Target, pyridoxamine 5'-phosphate oxidase from Bacteria (possibly one domain of it): MSVKVDLDTLADTLGDFSYAYLVTVGDDCRAHTVAIQPVLTGDVFRIGSVGNSTRRNAAAHPDVTLVWPPRETGGYTLIIDGHAAPAEDGLHVTPTGAVLHRPAQPGTPTASGCGDDCVPLGD
Starting binder, a 79-residue minibinder: MSAREVAMILLYAPYVIFSPRVLSIRVLAFERISPNEFRLVLDVVLYDDRGKKRRYRMDVRFRTNGTDFEFLESVRELD

This is the structural model for those sequences.
């Protein structure tokens, strides 16, 4: 189940979370996920210094994803898609969309019969 | 594969525990074995509770209908 989060209220939502990851993908379809301590300043996340693989991936494919796992098992994950750009202090990410996500609960049918987005993994 | 698709796969993989000690996760391979079955190979780096860096390689197969995941194999080696 995904709940859209208004970008204007993102700072309030972030208060429910404590740690985050940056997901990037490279030209060879190799993905790299790294722990980050992002700081939201205005409408931009400042990520700080990142390793070479992450920097190279973000330069080649600037559409990136930030993930804040829930503090407690069964809670919502905050997922923010954004656009990465190089900065003097490392990397900045401008959010383009945000959702709170949680897997469907067992035994809770939906009208469509699908608790999450039913997206085929490849064809 | 998009960064969002990678994030979703990692959230559902039961042997990848997002915690403050996890430093990095790399996808080394992602293959479709059959219409609903996939193979995922991950390289995970974390600090243990004594501050020592540990590395796991996870080679898992899973079936999915897009919302439910059934994982068939798990962690194969440590460094």
């Amino acid at each position: 189940m995904s709940v859209k989060v208004d970008l204007d209220t993102l700072a309030d939502t972030l208060g429910d979370f404590s740690y985050a990851y940056l997901v990037t993908v490279g030209d060879d379809c190799r993905a790299h996920t790294v722990a980050i301590q992002p700081v939201l300043t205005g409408d931009v996340f400042r990520i700080g210094s990142v390793g070479n693989s992450t920097r190279r991936n973000a330069a080649a494919h600037p559409d990136v994803t930030l993930v804040w796992p829930p503090r407690e098992t069964g809670g919502y994950t905050l997922i923010i898609d954004g656009h990465a750009a190089p900065a003097e202090d490392g990397l900045h990410v401008t959010p383009t969309g945000a959702v709170l996500h949680r897997p469907a609960q067992p035994g809770t049918p939906t009208a469509s019969g699908c608790g999450d987005d039913c997206v085929p993994l490849g064809d | 594969m998009s960064a969002r698709e990678v994030a979703m796969i990692l959230l559902y993989a039961p042997y990848v525990i997002f915690s403050p000690r996890v430093l990095s996760i790399r996808v080394l391979a992602f293959e479709r074995i059959s219409p609903n079955e996939f193979r995922l190979v991950l390289d995970v780096v974390l600090y243990d509770d004594r501050g020592k860096k540990r590395r796991y390689r996870m080679d898992v197969r899973f079936r999915t209908n897009g919302t439910d995941f059934e994982f068939l194999e798990s962690v194969r080696e440590l460094d």

The target offers a strand edge and a neighbouring sheet surface. Along the edge, target residues A31, T33 and A35 pair backbone to backbone with V27, I25 and L23 of the binder's first strand, while target H32 and V34 meet the side chains of R26 and S24. The binder's first helix covers the surface beside it: A3 rests on target V23 and V64, R4 forms a salt bridge with D81, and L10 and L11 meet T33 and T77. A binder loop, F18 to V22, runs past target Y19 and Y21.

The structures and binding effects described here are plausible, but all are computed and none has been measured. The reference is always the best design so far, beginning with the starting binder.

### Positions 11 and 25

The first mutant carries L to F at position 11 and I to Y at position 25. It is far inferior to the reference by the score, so the reference stays. In the reference, L11 on the helix sits against target T77, and I25 pairs through its backbone with target T33. The mutant gives no reliable binding pose, so its new contacts cannot be read. Both mutations bring in larger aromatic side chains, which may be too bulky here, but the pair cannot be separated.

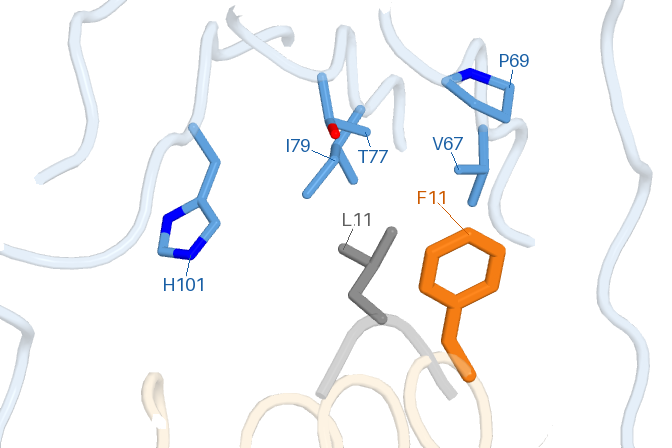
L11F on the binder, with the old side chain in gray, the new one in orange and target residues V67, P69, T77, I79 and H101 in blue. Only one of the repeated predictions is pictured each time, with dashes for its possible hydrogen bonds; the discussion ignores those that don't recur across predictions.

### Positions 4 and 32

Here the mutations are R to M at position 4 and R to K at position 32. By the score, this mutant too is far inferior, and neither mutation is kept. R4 is busy in the reference: its backbone hydrogen-bonds to target T65, and its side chain lies along I79 and D81, with a salt bridge to D81. R32, on the first strand, touches target D123. No dependable pose emerges for the mutant. M cannot replace the positive charge facing D81, whereas K keeps the charge at position 32, so the loss at position 4 is the likelier cause, though this is unproven.

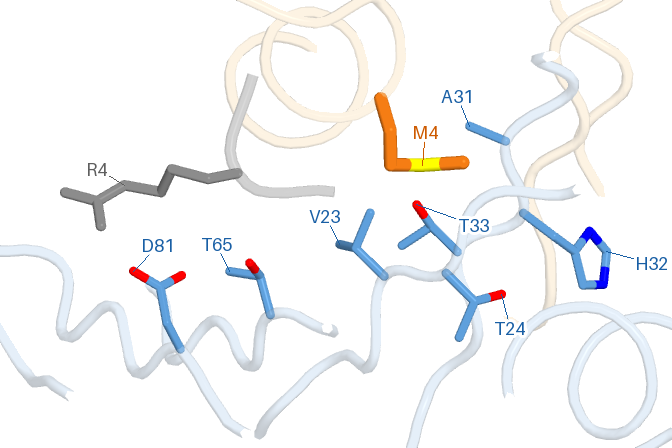
R4M on the binder, with target residues V23, T24, A31, H32, T33, T65 and D81.

### Positions 10 and 26

This mutant combines L to V at position 10 with R to K at position 26. The reference is far superior by the score and remains in place. L10 reaches target T33 from the helix, and R26 lies against target H32 from the strand. Again the model settles on no trustworthy pose. V is shorter than L and may fill the space near T33 less well, but K also changes the contact with H32, and the result does not say which matters more.

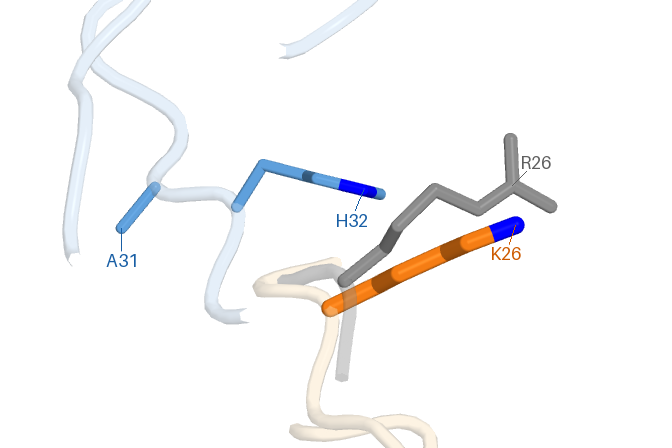
R26K on the binder, with target residues A31 and H32.

### Positions 20 and 66

The mutations are P to V at position 20 and G to Y at position 66, both in loops. Measured against the reference, the mutant is far inferior by the score and is dropped. P20 sits on target Y19, while G66 only grazes target D117 and V119. The mutant's pose is too uncertain to interpret. A large aromatic ring in place of G's missing side chain may disturb the second loop, but the change at P20 could equally be to blame.

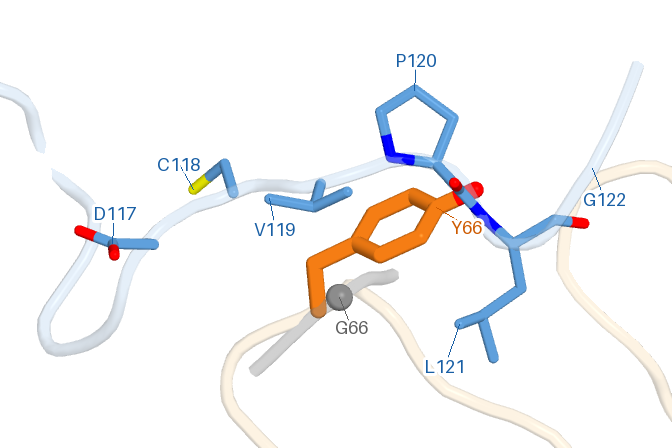
G66Y on the binder, with target residues D117, C118, V119, P120, L121 and G122.

### Position 32

A single mutation, R to Q at position 32, leaves the mutant level with the reference by the score. The reference is unchanged. R32 touches target D123, and Q32 makes no lasting contact with the target. Charge attraction to D123 therefore seems to add little to predicted binding.

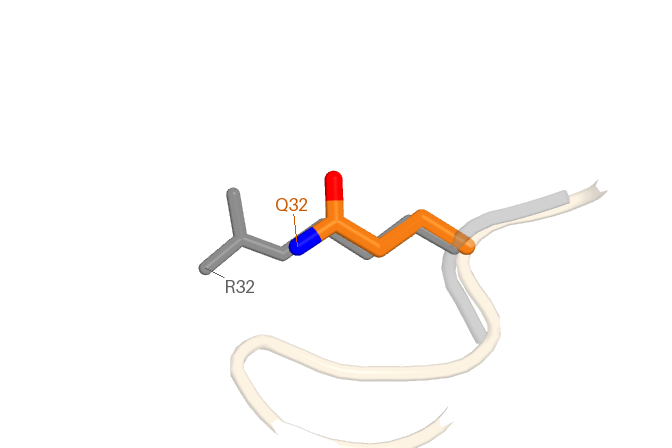
R32Q on the binder, where no target residue is close enough to be drawn.

### Positions 10 and 23

L to Q at position 10 is joined by L to A at position 23. The mutant is inferior by the score, and the reference carries on without either mutation. L10 leaves its place on target T33, and Q10 merely brushes target A31. A23 still pairs through its backbone with target A35, as L23 does. The pose shifts: V27 gains contact with target R30, but A3 loses V23 and V64, and R4 loses its backbone hydrogen bond to T65. Polar Q may suit the helix surface less well than greasy L, though the shortened side chain at position 23 may contribute.

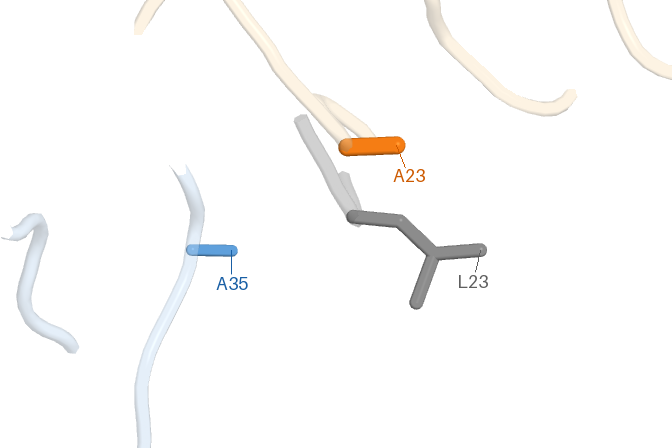
L23A on the binder, with target residue A35.

### Position 3

The only mutation is A to E at position 3, near the start of the helix. By the score the mutant is far inferior, so A3 stays. In the reference this small side chain rests against target V23 and V64. With E3 there is no pose firm enough to read. The likely problem is a larger, charged side chain placed among valines.

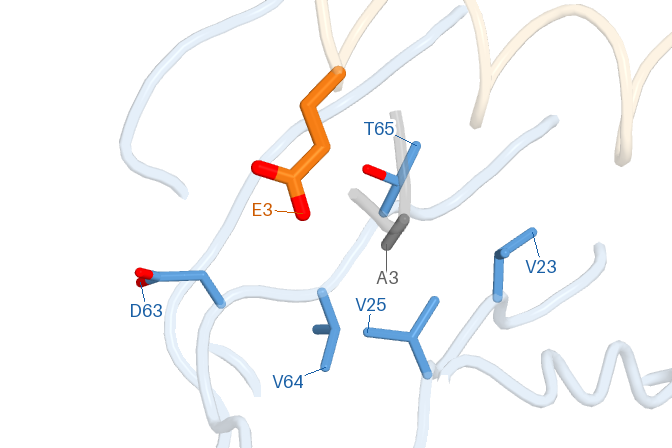
A3E on the binder, with target residues V23, V25, D63, V64 and T65.

### Position 62

F to L at position 62, on the third strand, yields a mutant roughly equal to the reference by the score. The mutation is not adopted. F62 touches target L121, and the smaller L62 has no stable contact there. Elsewhere L11 picks up target H101. The contact with L121 appears dispensable in the prediction.

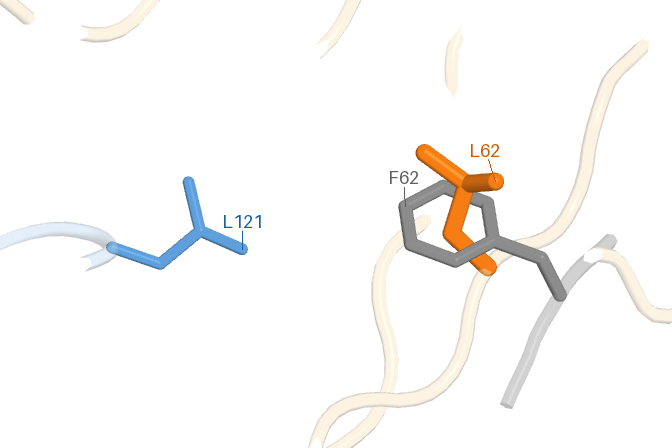
F62L on the binder, with target residue L121.

### Position 19

Here S becomes F at position 19, in the loop before the first strand. The score puts this mutant far below the reference, which keeps S19. The backbone of S19 hydrogen-bonds to target Y21. F19 produces no convincing pose. The backbone could in principle make the same bond with any side chain, so the bulk of F is the probable obstacle.

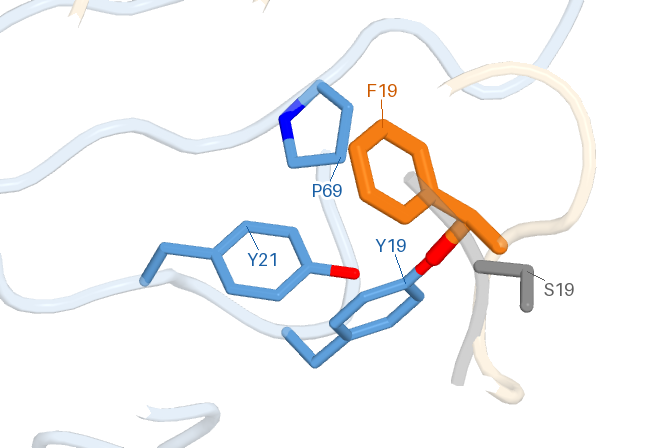
S19F on the binder, with target residues Y19, Y21 and P69.

### Positions 24 and 77

This mutant pairs S to E at position 24 with E to R at position 77. It is superior by the score, and both mutations enter the reference. S24 sits against target V34, whereas E24 contacts target H32 and hydrogen-bonds to it. Position 77, on the second helix, has no steady target contact before or after. The pose also shifts, and R26 gains a hydrogen bond to target S53. An acid is a natural partner for histidine, which can carry positive charge, but R77 was not tested apart from E24.

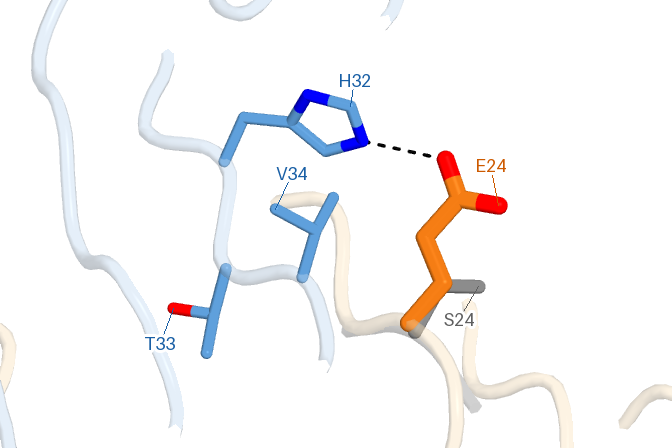
S24E on the binder, with target residues H32, T33 and V34.

### Position 26

R to D at position 26 is the sole mutation. The mutant is superior to the new reference by the score, and D26 is carried forward. R26 lies against target H32 and hydrogen-bonds to S53; D26 hydrogen-bonds to H32 instead. As the pose shifts, E24 gives up its own hydrogen bond to H32. The acid probably suits H32 better than the positively charged R does.

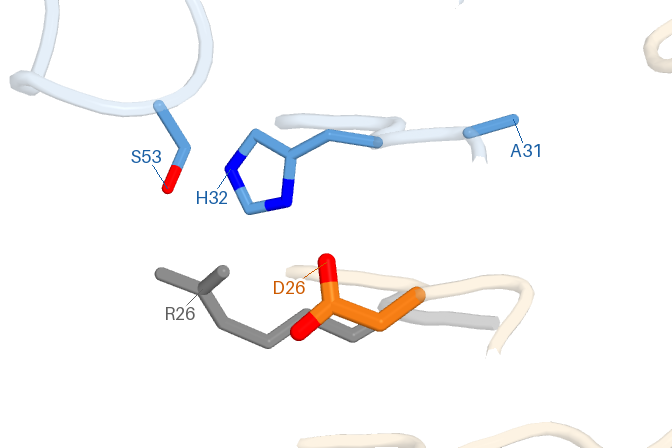
R26D on the binder, with target residues A31, H32 and S53.

### Position 15

Y to E at position 15, in the loop after the first helix, makes a mutant about as good as the reference by the score. It is not carried forward. Y15 has only a faint contact with target A111, and E15 has none that lasts. In the shifted pose D26 now also rests against target H32, while F18 loses V67. With so little contact to lose, the near-tie is unsurprising.

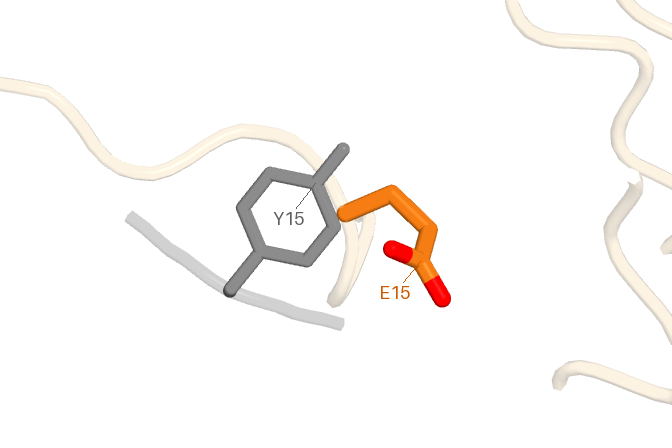
Y15E on the binder, where no target residue is close enough to be drawn.

### Position 3 again

This time A becomes M at position 3. The mutant is far inferior by the score, and A3 remains. A3 rests on target V23 and V64, but M3 makes only slight contact with V25. The pose shifts, and three other contacts vanish: the R4 backbone hydrogen bond to T65, the Y12 hydrogen bond to H101, and F18 against V67. M is greasy and uncharged, so size is the likelier fault here.

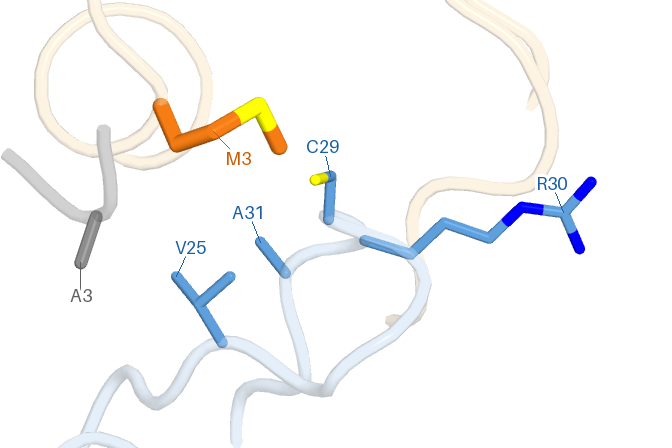
A3M on the binder, with target residues V25, C29, R30 and A31.

### Positions 6, 11, 15 and 69

Four mutations come together: V to A at position 6, L to V at position 11, Y to E at position 15 and F to R at position 69. The mutant is superior by the score, and all four join the reference. A6 touches target V23 and A31 more lightly than V6 does. V11 keeps T77 but loses I79. E15 and R69 make no steady target contact. After a shift in pose, A7 meets T65, L10 meets T33 and D26 rests on H32, while Y12 loses its hydrogen bond to H101 and F18 loses V67. Smaller side chains at 6 and 11 may let the helix resettle. Y15E alone is neutral in the earlier background, and the gain cannot be assigned to any one mutation.

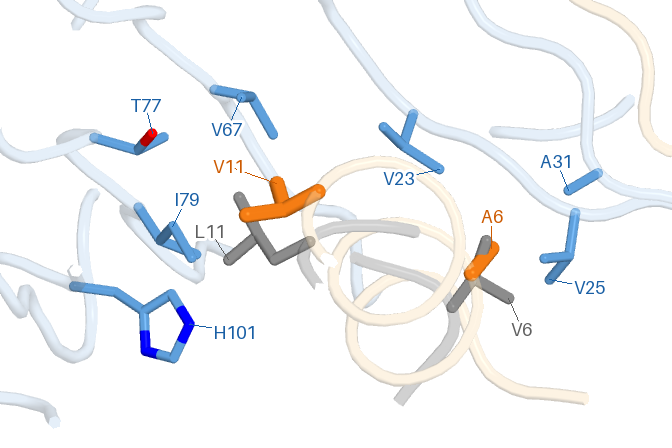
V6A and L11V on the binder, with target residues V23, V25, A31, V67, T77, I79 and H101.

### Positions 3 and 29

The mutations are A to L at position 3 and A to L at position 29. By the score the mutant falls far short of the reference, and neither is kept. L3 actually touches more of the target than A3 does, reaching V23, T24, V25, D63 and V64. Position 29 has no steady contact either way. F18 regains V67, but R4 loses its backbone hydrogen bond to T65 and its contact with I79, and D26 moves off H32. The larger side chain at position 3 may cost more in displaced neighbours than it gains.

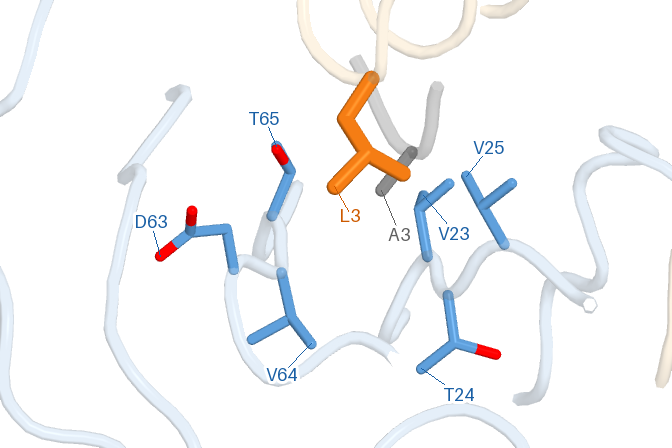
A3L on the binder, with target residues V23, T24, V25, D63, V64 and T65.

### Positions 3, 20, 27 and 79

This mutant has A to L at position 3, P to D at position 20, V to A at position 27 and D to Q at position 79. It is far inferior by the score, and the reference stands. L3 keeps V64 but not V23, and D20 loses P20's contact with target Y19. A27 retains both the backbone pairing and the contact with target A31; position 79 touches nothing steadily in either form. The pose shifts, bringing R4 to V99 and V11 to Y21 and V67. In exchange, R4 loses its backbone bond to T65, L10 loses T33, and F18 loses its backbone bond to Y19. Size at position 3 is again a plausible cause, but four mutations are mixed here.

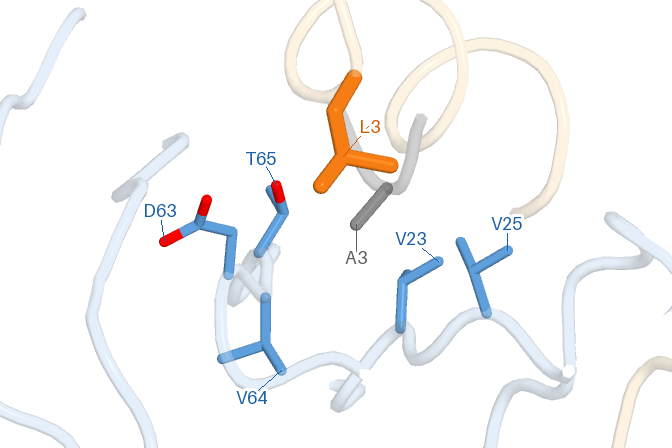
A3L on the binder, with target residues V23, V25, D63, V64 and T65.

### The best design

The best design is the reference that includes V6A, L11V, Y15E, S24E, R26D, F69R and E77R. It is far superior to the starting binder by the score, and its interface is modelled with confidence.

Best binder: MSAREAAMILVYAPEVIFSPRVLEIDVLAFERISPNEFRLVLDVVLYDDRGKKRRYRMDVRFRTNGTDREFLESVRRLD

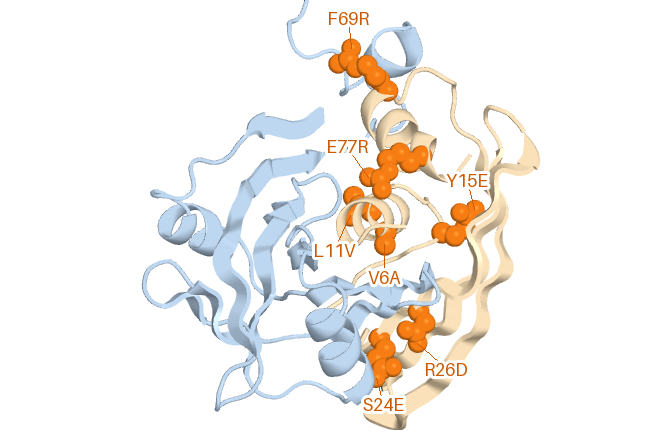
The whole complex, with the target in pale blue, the binder in pale orange and the side chains that differ from the start as orange spheres.

### What this target wants

The predictions favor a binder strand that pairs through its backbone with target A31, T33 and A35, as V27, I25 and L23 do. Beside it, target H32 calls for an acid: D26 helps on its own, while E24 helps only in company with R77.

On the helix, position 3 needs to stay small. E, M and L all score far worse there, E and M as single mutations. Keeping R4 is prudent, since it pairs its charge with target D81, though its replacement was tested only alongside another mutation. L10 is also worth keeping against T33; V and Q both appear in losing mutants, but never alone. V is acceptable at position 11 within a successful group, whereas F there appears only in a failed pair.

In the loop, S19 should stay small, because F alone is far worse. P20 is best left against target Y19, with the caution that V and D were tried only in combinations. Contacts at the edge, from R32 to D123 and from F62 to L121, can be lost at little predicted cost. The main things to avoid are bulk at positions 3 and 19 and positive charge facing H32.